Q: Which surface of the target does this nanobody cover?

A: Mainly a helical face and the neighboring strands of PhoB, the phosphate regulon transcriptional regulatory protein from Anaeromyxobacter.

Q: Here is the target: MGASGSRAGLRIVVIDDDADLRELLVEVLRRMGHAVIGLPAQAGVFQLADLPPADVWVVDHRLPGRLGGEVIRAVHDAPSRHHPVLVGMSGDEHAEEAFRRAGADVFLRKPFEPARLVAAIEAALARRRAAS

And the starting nanobody: EVQLVESGGGLVQPGGSLRLSCAASGFTFSSYIMGWFRQAPGQEREFVAWISRSGGYTYYSDSAKGRFTISRDNAKNTVYLQMNSLKPEDTGVYFCAKADYSPGSFNPGYSWGQGTQVTVSS

This is the structural model for those sequences.
Amino acid sequence: MGASGSRAGLRIVVIDDDADLRELLVEVLRRMGHAVIGLPAQAGVFQLADLPPADVWVVDHRLPGRLGGEVIRAVHDAPSRHHPVLVGMSGDEHAEEAFRRAGADVFLRKPFEPARLVAAIEAALARRRAAS
Amino acid sequence: EVQLVESGGGLVQPGGSLRLSCAASGFTFSSYIMGWFRQAPGQEREFVAWISRSGGYTYYSDSAKGRFTISRDNAKNTVYLQMNSLKPEDTGVYFCAKADYSPGSFNPGYSWGQGTQVTVSS
Repeated sequence: MGASGSRAGLRIVVIDDDADLRELLVEVLRRMGHAVIGLPAQAGVFQLADLPPADVWVVDHRLPGRLGGEVIRAVHDAPSRHHPVLVGMSGDEHAEEAFRRAGADVFLRKPFEPARLVAAIEAALARRRAAS
Repeated sequence: EVQLVESGGGLVQPGGSLRLSCAASGFTFSSYIMGWFRQAPGQEREFVAWISRSGGYTYYSDSAKGRFTISRDNAKNTVYLQMNSLKPEDTGVYFCAKADYSPGSFNPGYSWGQGTQVTVSS
């Protein structure tokens, strides 16, 4: 399972069909010492059960064949000793409520500077530490 | 063979500006994130900026934010770093970087240029 939220070396999964954004976010998070997997958005490309455990999931709303909230809900509901931080992102402002109902901890409205994702993850981890 | 050739470095006074260029060859330039790193004497190479493959997204170190602008021209296979309001602590060798990784891999490879010297001195 993942390390504490303050440690460099968290495991992070980024799912987005926009390679331009996805690949940059992966490199930004790796700069912070995290182990990061970037995946294209298509559900048929991967099975959630085949992915390594992760401390943070960053998921785009618009995915071919499904909505990102469905991925978030599947991760949220999966049995786990540690509840990953779940981040939704979308250019569609109406997606925020869907992500919230699915169990996302954070919603980021595109476009956003990649630094906002970094700050949002740290804030979510800090909130979890305070609640424990 | 991947080649990255930096240029545009030089000696400049504090508060001055320089524009660095990195000419890339040996790969499909528009398919890769590009970036700039720098190395001051006696220090490890440090991150300056990343730019996404289309140029639509950028990310800067705290020391670069607000003063430096990374850009790219995919038709010319070139990435740039516009450096304004230069300070003595910006002195170092600036390296162009190509990042790539396989899907499902945690450890990307990097290719580096030879570097170009930037010296900010009164």

How should I read the comparisons?

A: Structures and binding effects alike are model predictions, so experiments might show something different. Each mutant is made from the baseline, the best design so far, and compared with it. Replacements are always in the binder, and numbering runs sequentially along each chain rather than by an antibody scheme.

Q: S54 in CDR2 hydrogen-bonds to target D20, and P108 in CDR3 rests against target R30. What do S54D and P108E do?

A: Predicted affinity decreases, and no reliable pose emerges. Aspartate may repel D20, though the loss of proline could also matter.

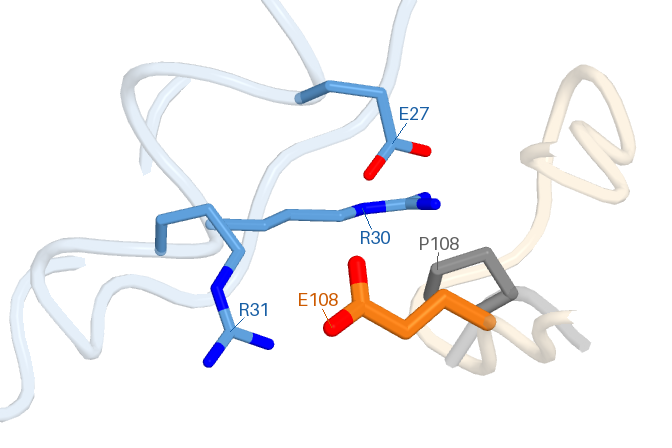
P108E near target E27, R30 and R31, with the old side chain gray, the new one orange and target residues blue. Each close-up shows one of several predicted models, with close polar atoms joined by dashes; the discussion ignores those that don't recur across predictions.

Q: T58 grazes target L24 and P114, while Y59 lies against target V28, P114 and A115. What about T58I with Y59K?

A: This mutant is a poorer predicted binder, with uncertain placement. Lysine plausibly suits that nonpolar patch less than an aromatic ring does.

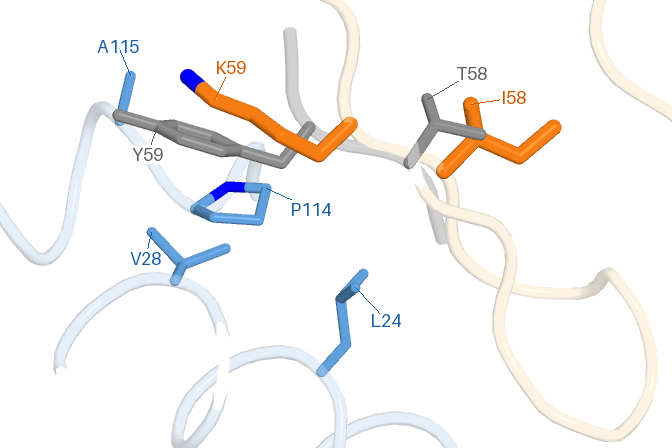
T58I and Y59K beside target L24, V28, P114 and A115.

Q: S52 hydrogen-bonds to target D20, and S105 has a backbone hydrogen bond with target R30. How do S52P and S105Y fare?

A: They are expected to hurt. The new contacts are unclear, but proline removes a hydroxyl and constrains the backbone, while tyrosine may need more room.

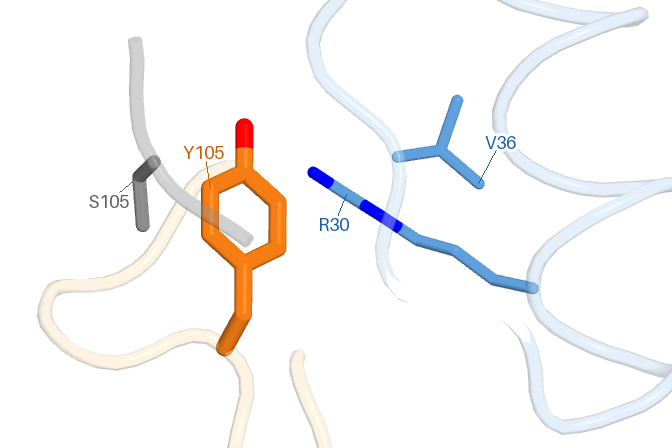
S105Y laid onto the baseline pose, near target R30 and V36.

Q: N107 has no consistent contact with the target. Does N107S matter?

A: Predicted affinity is essentially unchanged, so N107 stays. Serine only brushes target R30, which suggests a peripheral position.

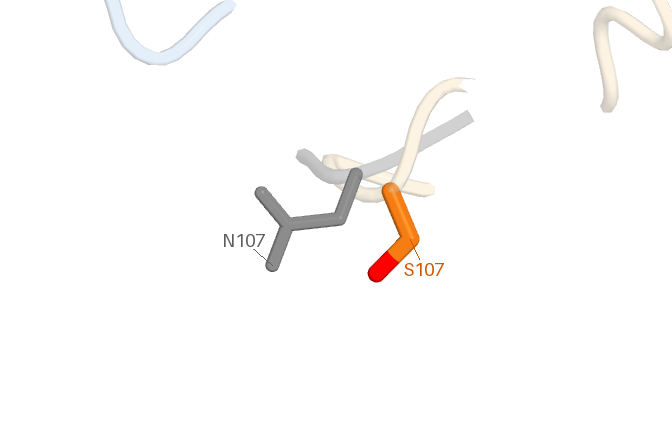
N107S, with no target residue close enough to draw.

Q: W50 sits against target L24 and E27. What if W50D accompanies S52N, at the serine bonded to target D20?

A: The modelled interface deteriorates, leaving no dependable pose. Trading a broad ring for an acid near E27 looks unfavorable, although asparagine may contribute too.

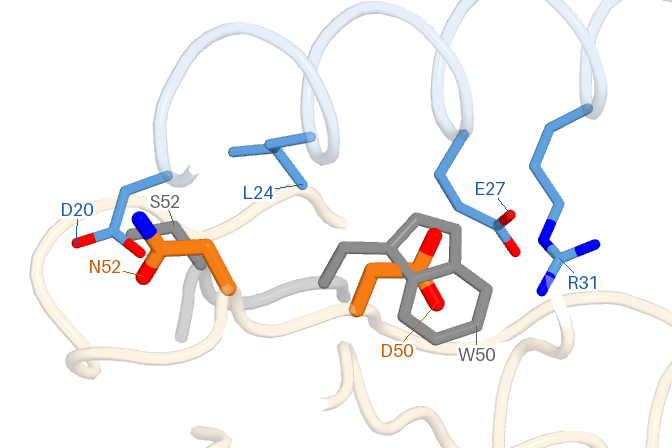
W50D and S52N with target D20, L24, E27 and R31.

Q: R53 forms a salt bridge with target E23, lies near target R22 and, like S52, bonds to target D20. And S52F with R53K?

A: That pair is expected to reduce affinity. The geometry is unresolved, but lysine keeps the charge, making bulky phenylalanine the likelier cause.

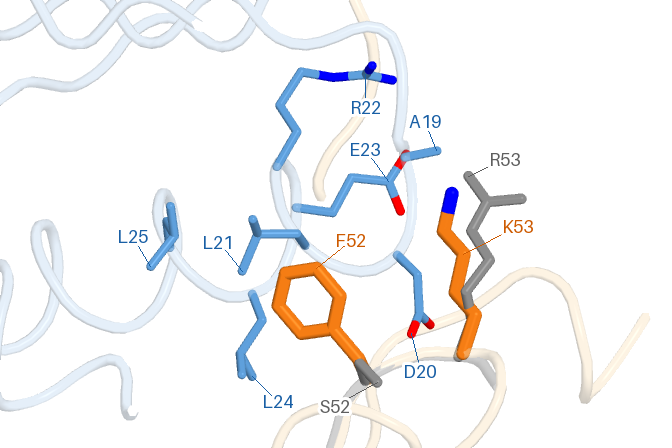
S52F and R53K overlaid on the baseline pose, near target D20, R22, E23 and L24.

Q: Y57 covers target D20, L21 and L24. What comes of Y57R?

A: It gives a poorer predicted binder that cannot be placed confidently. Arginine might seem to suit D20, but the two leucines probably favor the ring.

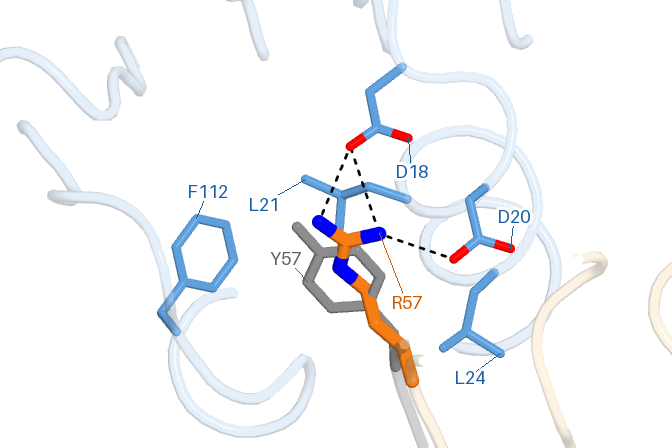
Y57R among target D18, D20, L21 and L24.

Q: How about S54Q alone, where serine hydrogen-bonds to target D20?

A: Predicted affinity decreases, with no trustworthy pose. Glutamine is neutral, so the short reach of serine may matter here, beyond any effect of charge.

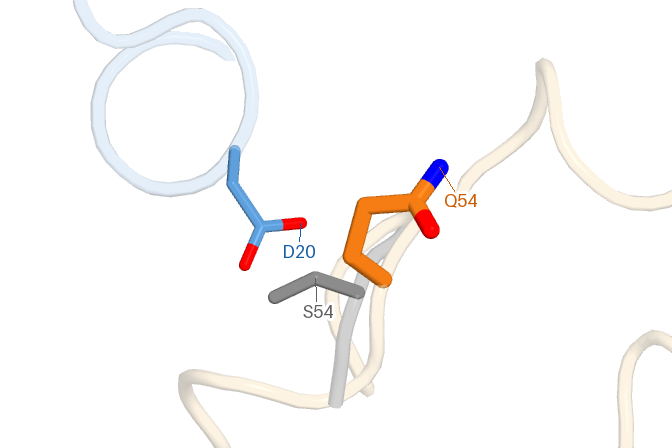
S54Q next to target D20.

Q: F106 in CDR3 contacts target R11, A35, V36, I37 and P52. What happens when F106Y joins S54R, at that same partner of D20?

A: The combination is expected to hurt, and its contacts are uncertain. Arginine may be too long despite its complementary charge, or the tyrosine hydroxyl may suit the largely nonpolar patch poorly.

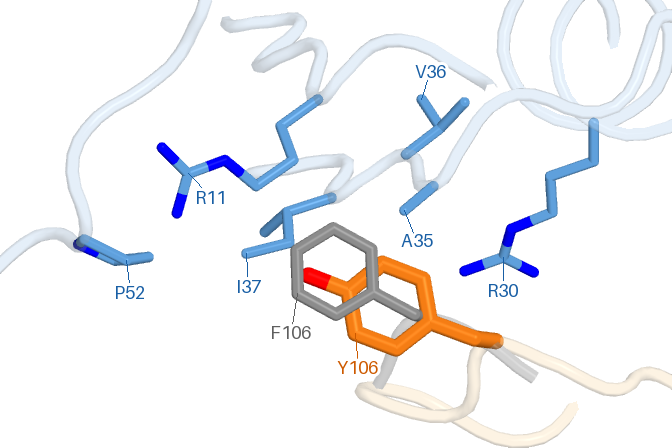
F106Y near target R11, A35, V36, I37 and P52.

Q: G56 skims target D20, and W50 meets target L24 and E27. What do W50R and G56K give?

A: The modelled interface deteriorates, without a settled pose. Both charges at position 50 now appear in poorer mutants, hinting that the ring matters, though neither replacement comes alone.

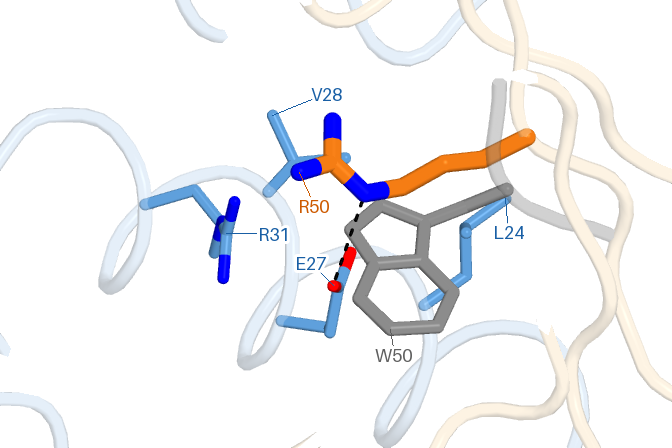
W50R facing target L24, E27, V28 and R31.

Q: Y101 in CDR3 leans on target E23 and V26. What does Y101G do?

A: Predicted affinity stays about level, and the baseline keeps Y101. Glycine loses those contacts and just grazes target R30, so the ring seems to add little overall.

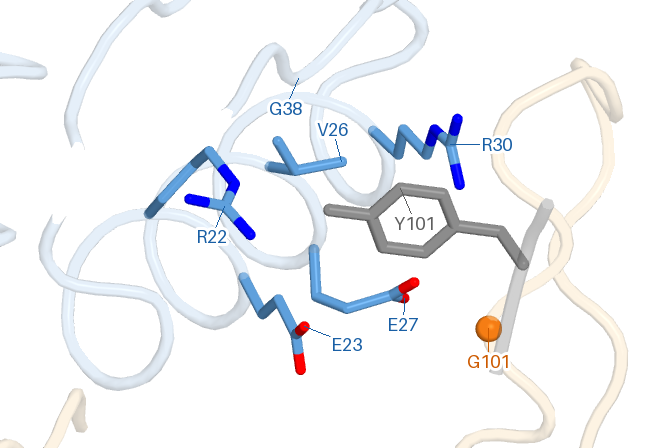
Y101G with target E23, V26, R30 and G38.

Q: And S52E with N107I, changing a partner of target D20 and a residue with no steady contact?

A: They are expected to reduce affinity. No clear pose results, but a longer, acidic side chain beside D20 is the more plausible problem.

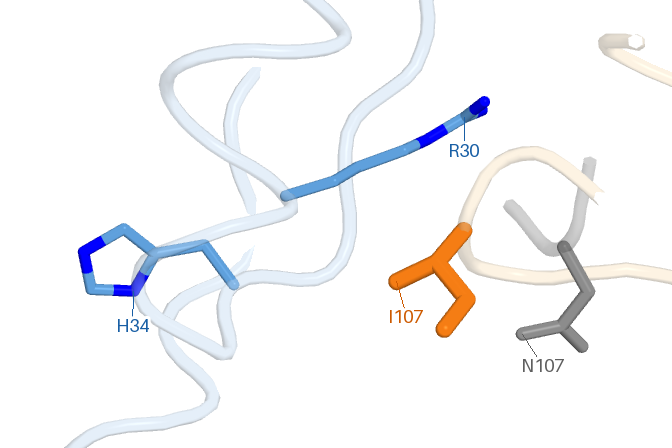
N107I superimposed on the baseline pose, near target R30 and H34.

Q: What about R53H with G56K? The arginine bonds to target D20 and E23 near R22, while the glycine hardly reaches D20.

A: The modelled interface improves, and both replacements enter the baseline. H53 keeps the backbone hydrogen bond to D20, packs against target A19 and D20, and hydrogen-bonds to E23 in place of the salt bridge. K56 remains marginal. Closer packing and less positive charge near R22 may explain the gain, but the two replacements are not separated.

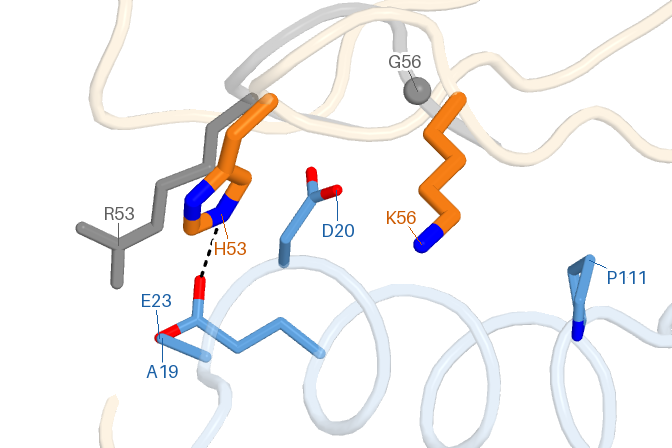
R53H and G56K beside target A19, D20 and E23.

Q: How does T58I do by itself, given threonine's light contact with target L24 and P114?

A: Predicted affinity increases, and I58 is carried forward. It touches those residues just as lightly, so its own contacts do not explain the result. Elsewhere, binder Y101 regains contact with target V26, F106 regains target P52, and Y110 adds a hydrogen bond to target R31, perhaps through a small shift in seating. This also points to Y59K as the trouble in the earlier pair, although the background differs.

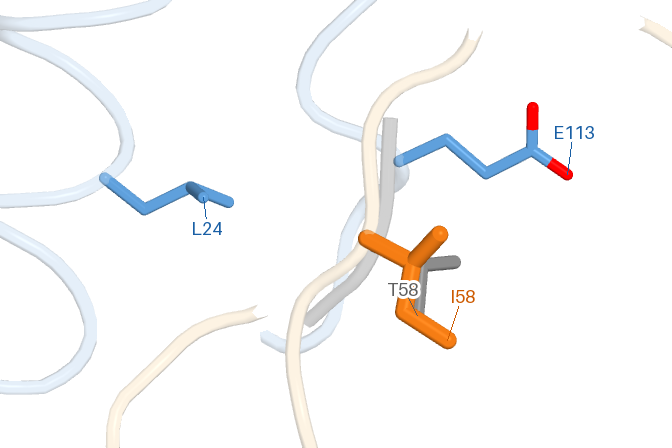
T58I near target L24 and E113.

Q: I33 in CDR1 touches target E23, L24 and E27, and F106 now covers target A35, V36, I37 and P52. What follows from I33V and F106W?

A: The mutant is a better predicted binder and becomes the baseline. V33 keeps the same partners. W106 keeps those of phenylalanine and adds target R11 and I12, plus a backbone hydrogen bond to target R30. The larger ring probably covers the strands more fully, though valine may share the credit.

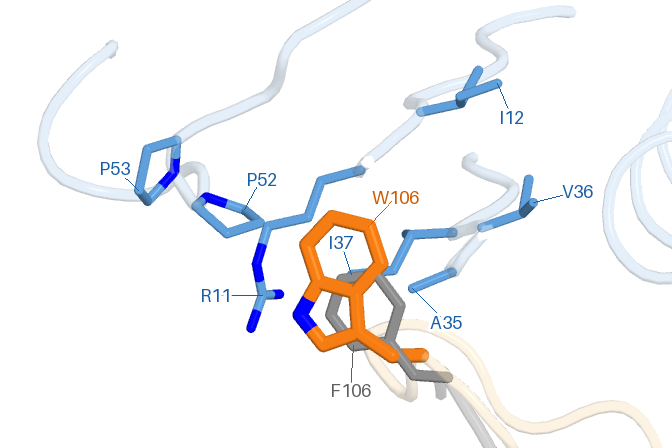
F106W against target R11, I12, A35, V36, I37 and P52.

Q: H53 engages target A19, D20 and E23, and W106 spans that strand patch. What if H53R and W106F restore the starting residues?

A: Together they are expected to hurt, so the baseline stands. R53 recovers the E23 salt bridge but loses A19, while F106 loses target I12 and the bond to R30. Close fit appears to outweigh the salt bridge, though neither position is isolated.

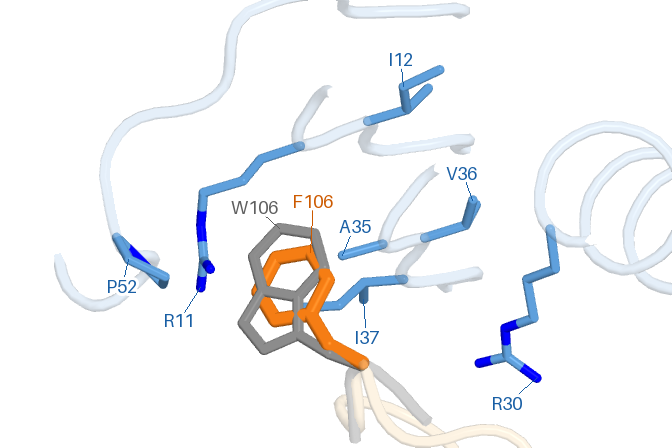
W106F with target R11, I12, R30, V36 and I37.

Q: A99 sits against target E27, and N107 now brushes target R30. How do A99Y and N107D fare?

A: Predicted affinity decreases sharply, and the binder has no reliable placement. Tyrosine may not fit where alanine meets the helix, and an effect of the added acid cannot be excluded.

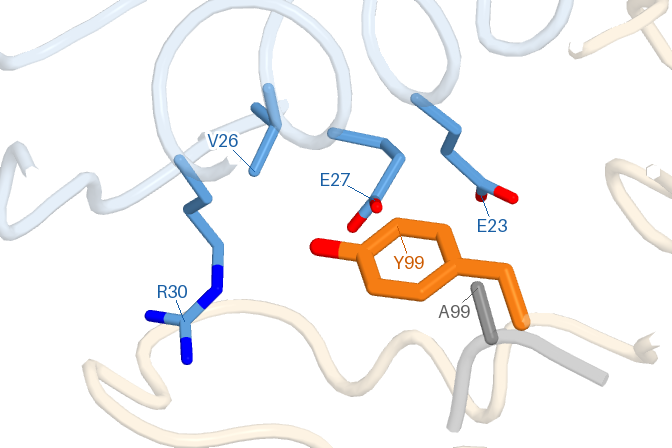
A99Y near target E23, V26, E27 and R30.

Q: I51 grazes target L24, while S52 contacts L24 and hydrogen-bonds to target D20. What about I51P with S52T?

A: The modelled interface deteriorates greatly, with no convincing pose. Proline could distort the start of CDR2, and even threonine's extra methyl group might crowd position 52.

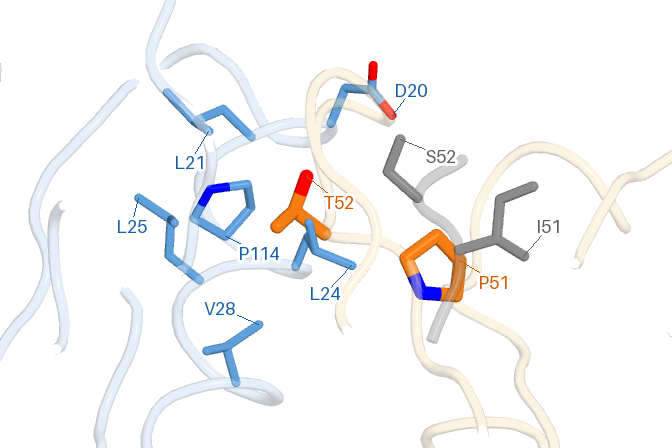
I51P and S52T laid onto the baseline pose, near target D20, L21 and L24.

Q: Which design ranks highest overall?

A: The one carrying I33V, R53H, G56K, T58I and F106W, a far better predicted binder than the start, with a confidently modelled interface. Its sequence is: EVQLVESGGGLVQPGGSLRLSCAASGFTFSSYVMGWFRQAPGQEREFVAWISHSGKYIYYSDSAKGRFTISRDNAKNTVYLQMNSLKPEDTGVYFCAKADYSPGSWNPGYSWGQGTQVTVSS

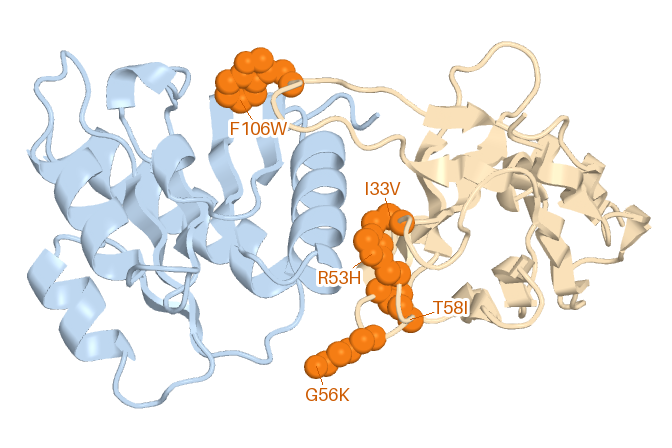
The whole final complex, with the target pale blue, the binder pale orange and side chains that differ from the start as orange spheres.

Q: What does this target want from a binder?

A: Around target D20, the predictions favor small hydrogen-bonding serines at binder positions 52 and 54, with histidine between them reaching target A19 and E23. Along the helix they favor aromatic W50, Y57 and Y59, isoleucine at 58, and compact V33 and A99 against target E27. In CDR3, they favor a broad tryptophan at 106 over the target's strands, while Y110 hydrogen-bonds to target E27 and R31. Binder positions 101 and 107 each tolerate a smaller residue.

The predictions argue against charged replacements for the CDR2 aromatics, larger or acidic residues at 52 and 54, proline at 51 or 52, and bulk at 99. Of those warnings, only Y57R and S54Q rest on single replacements; the others are inferred from pairs.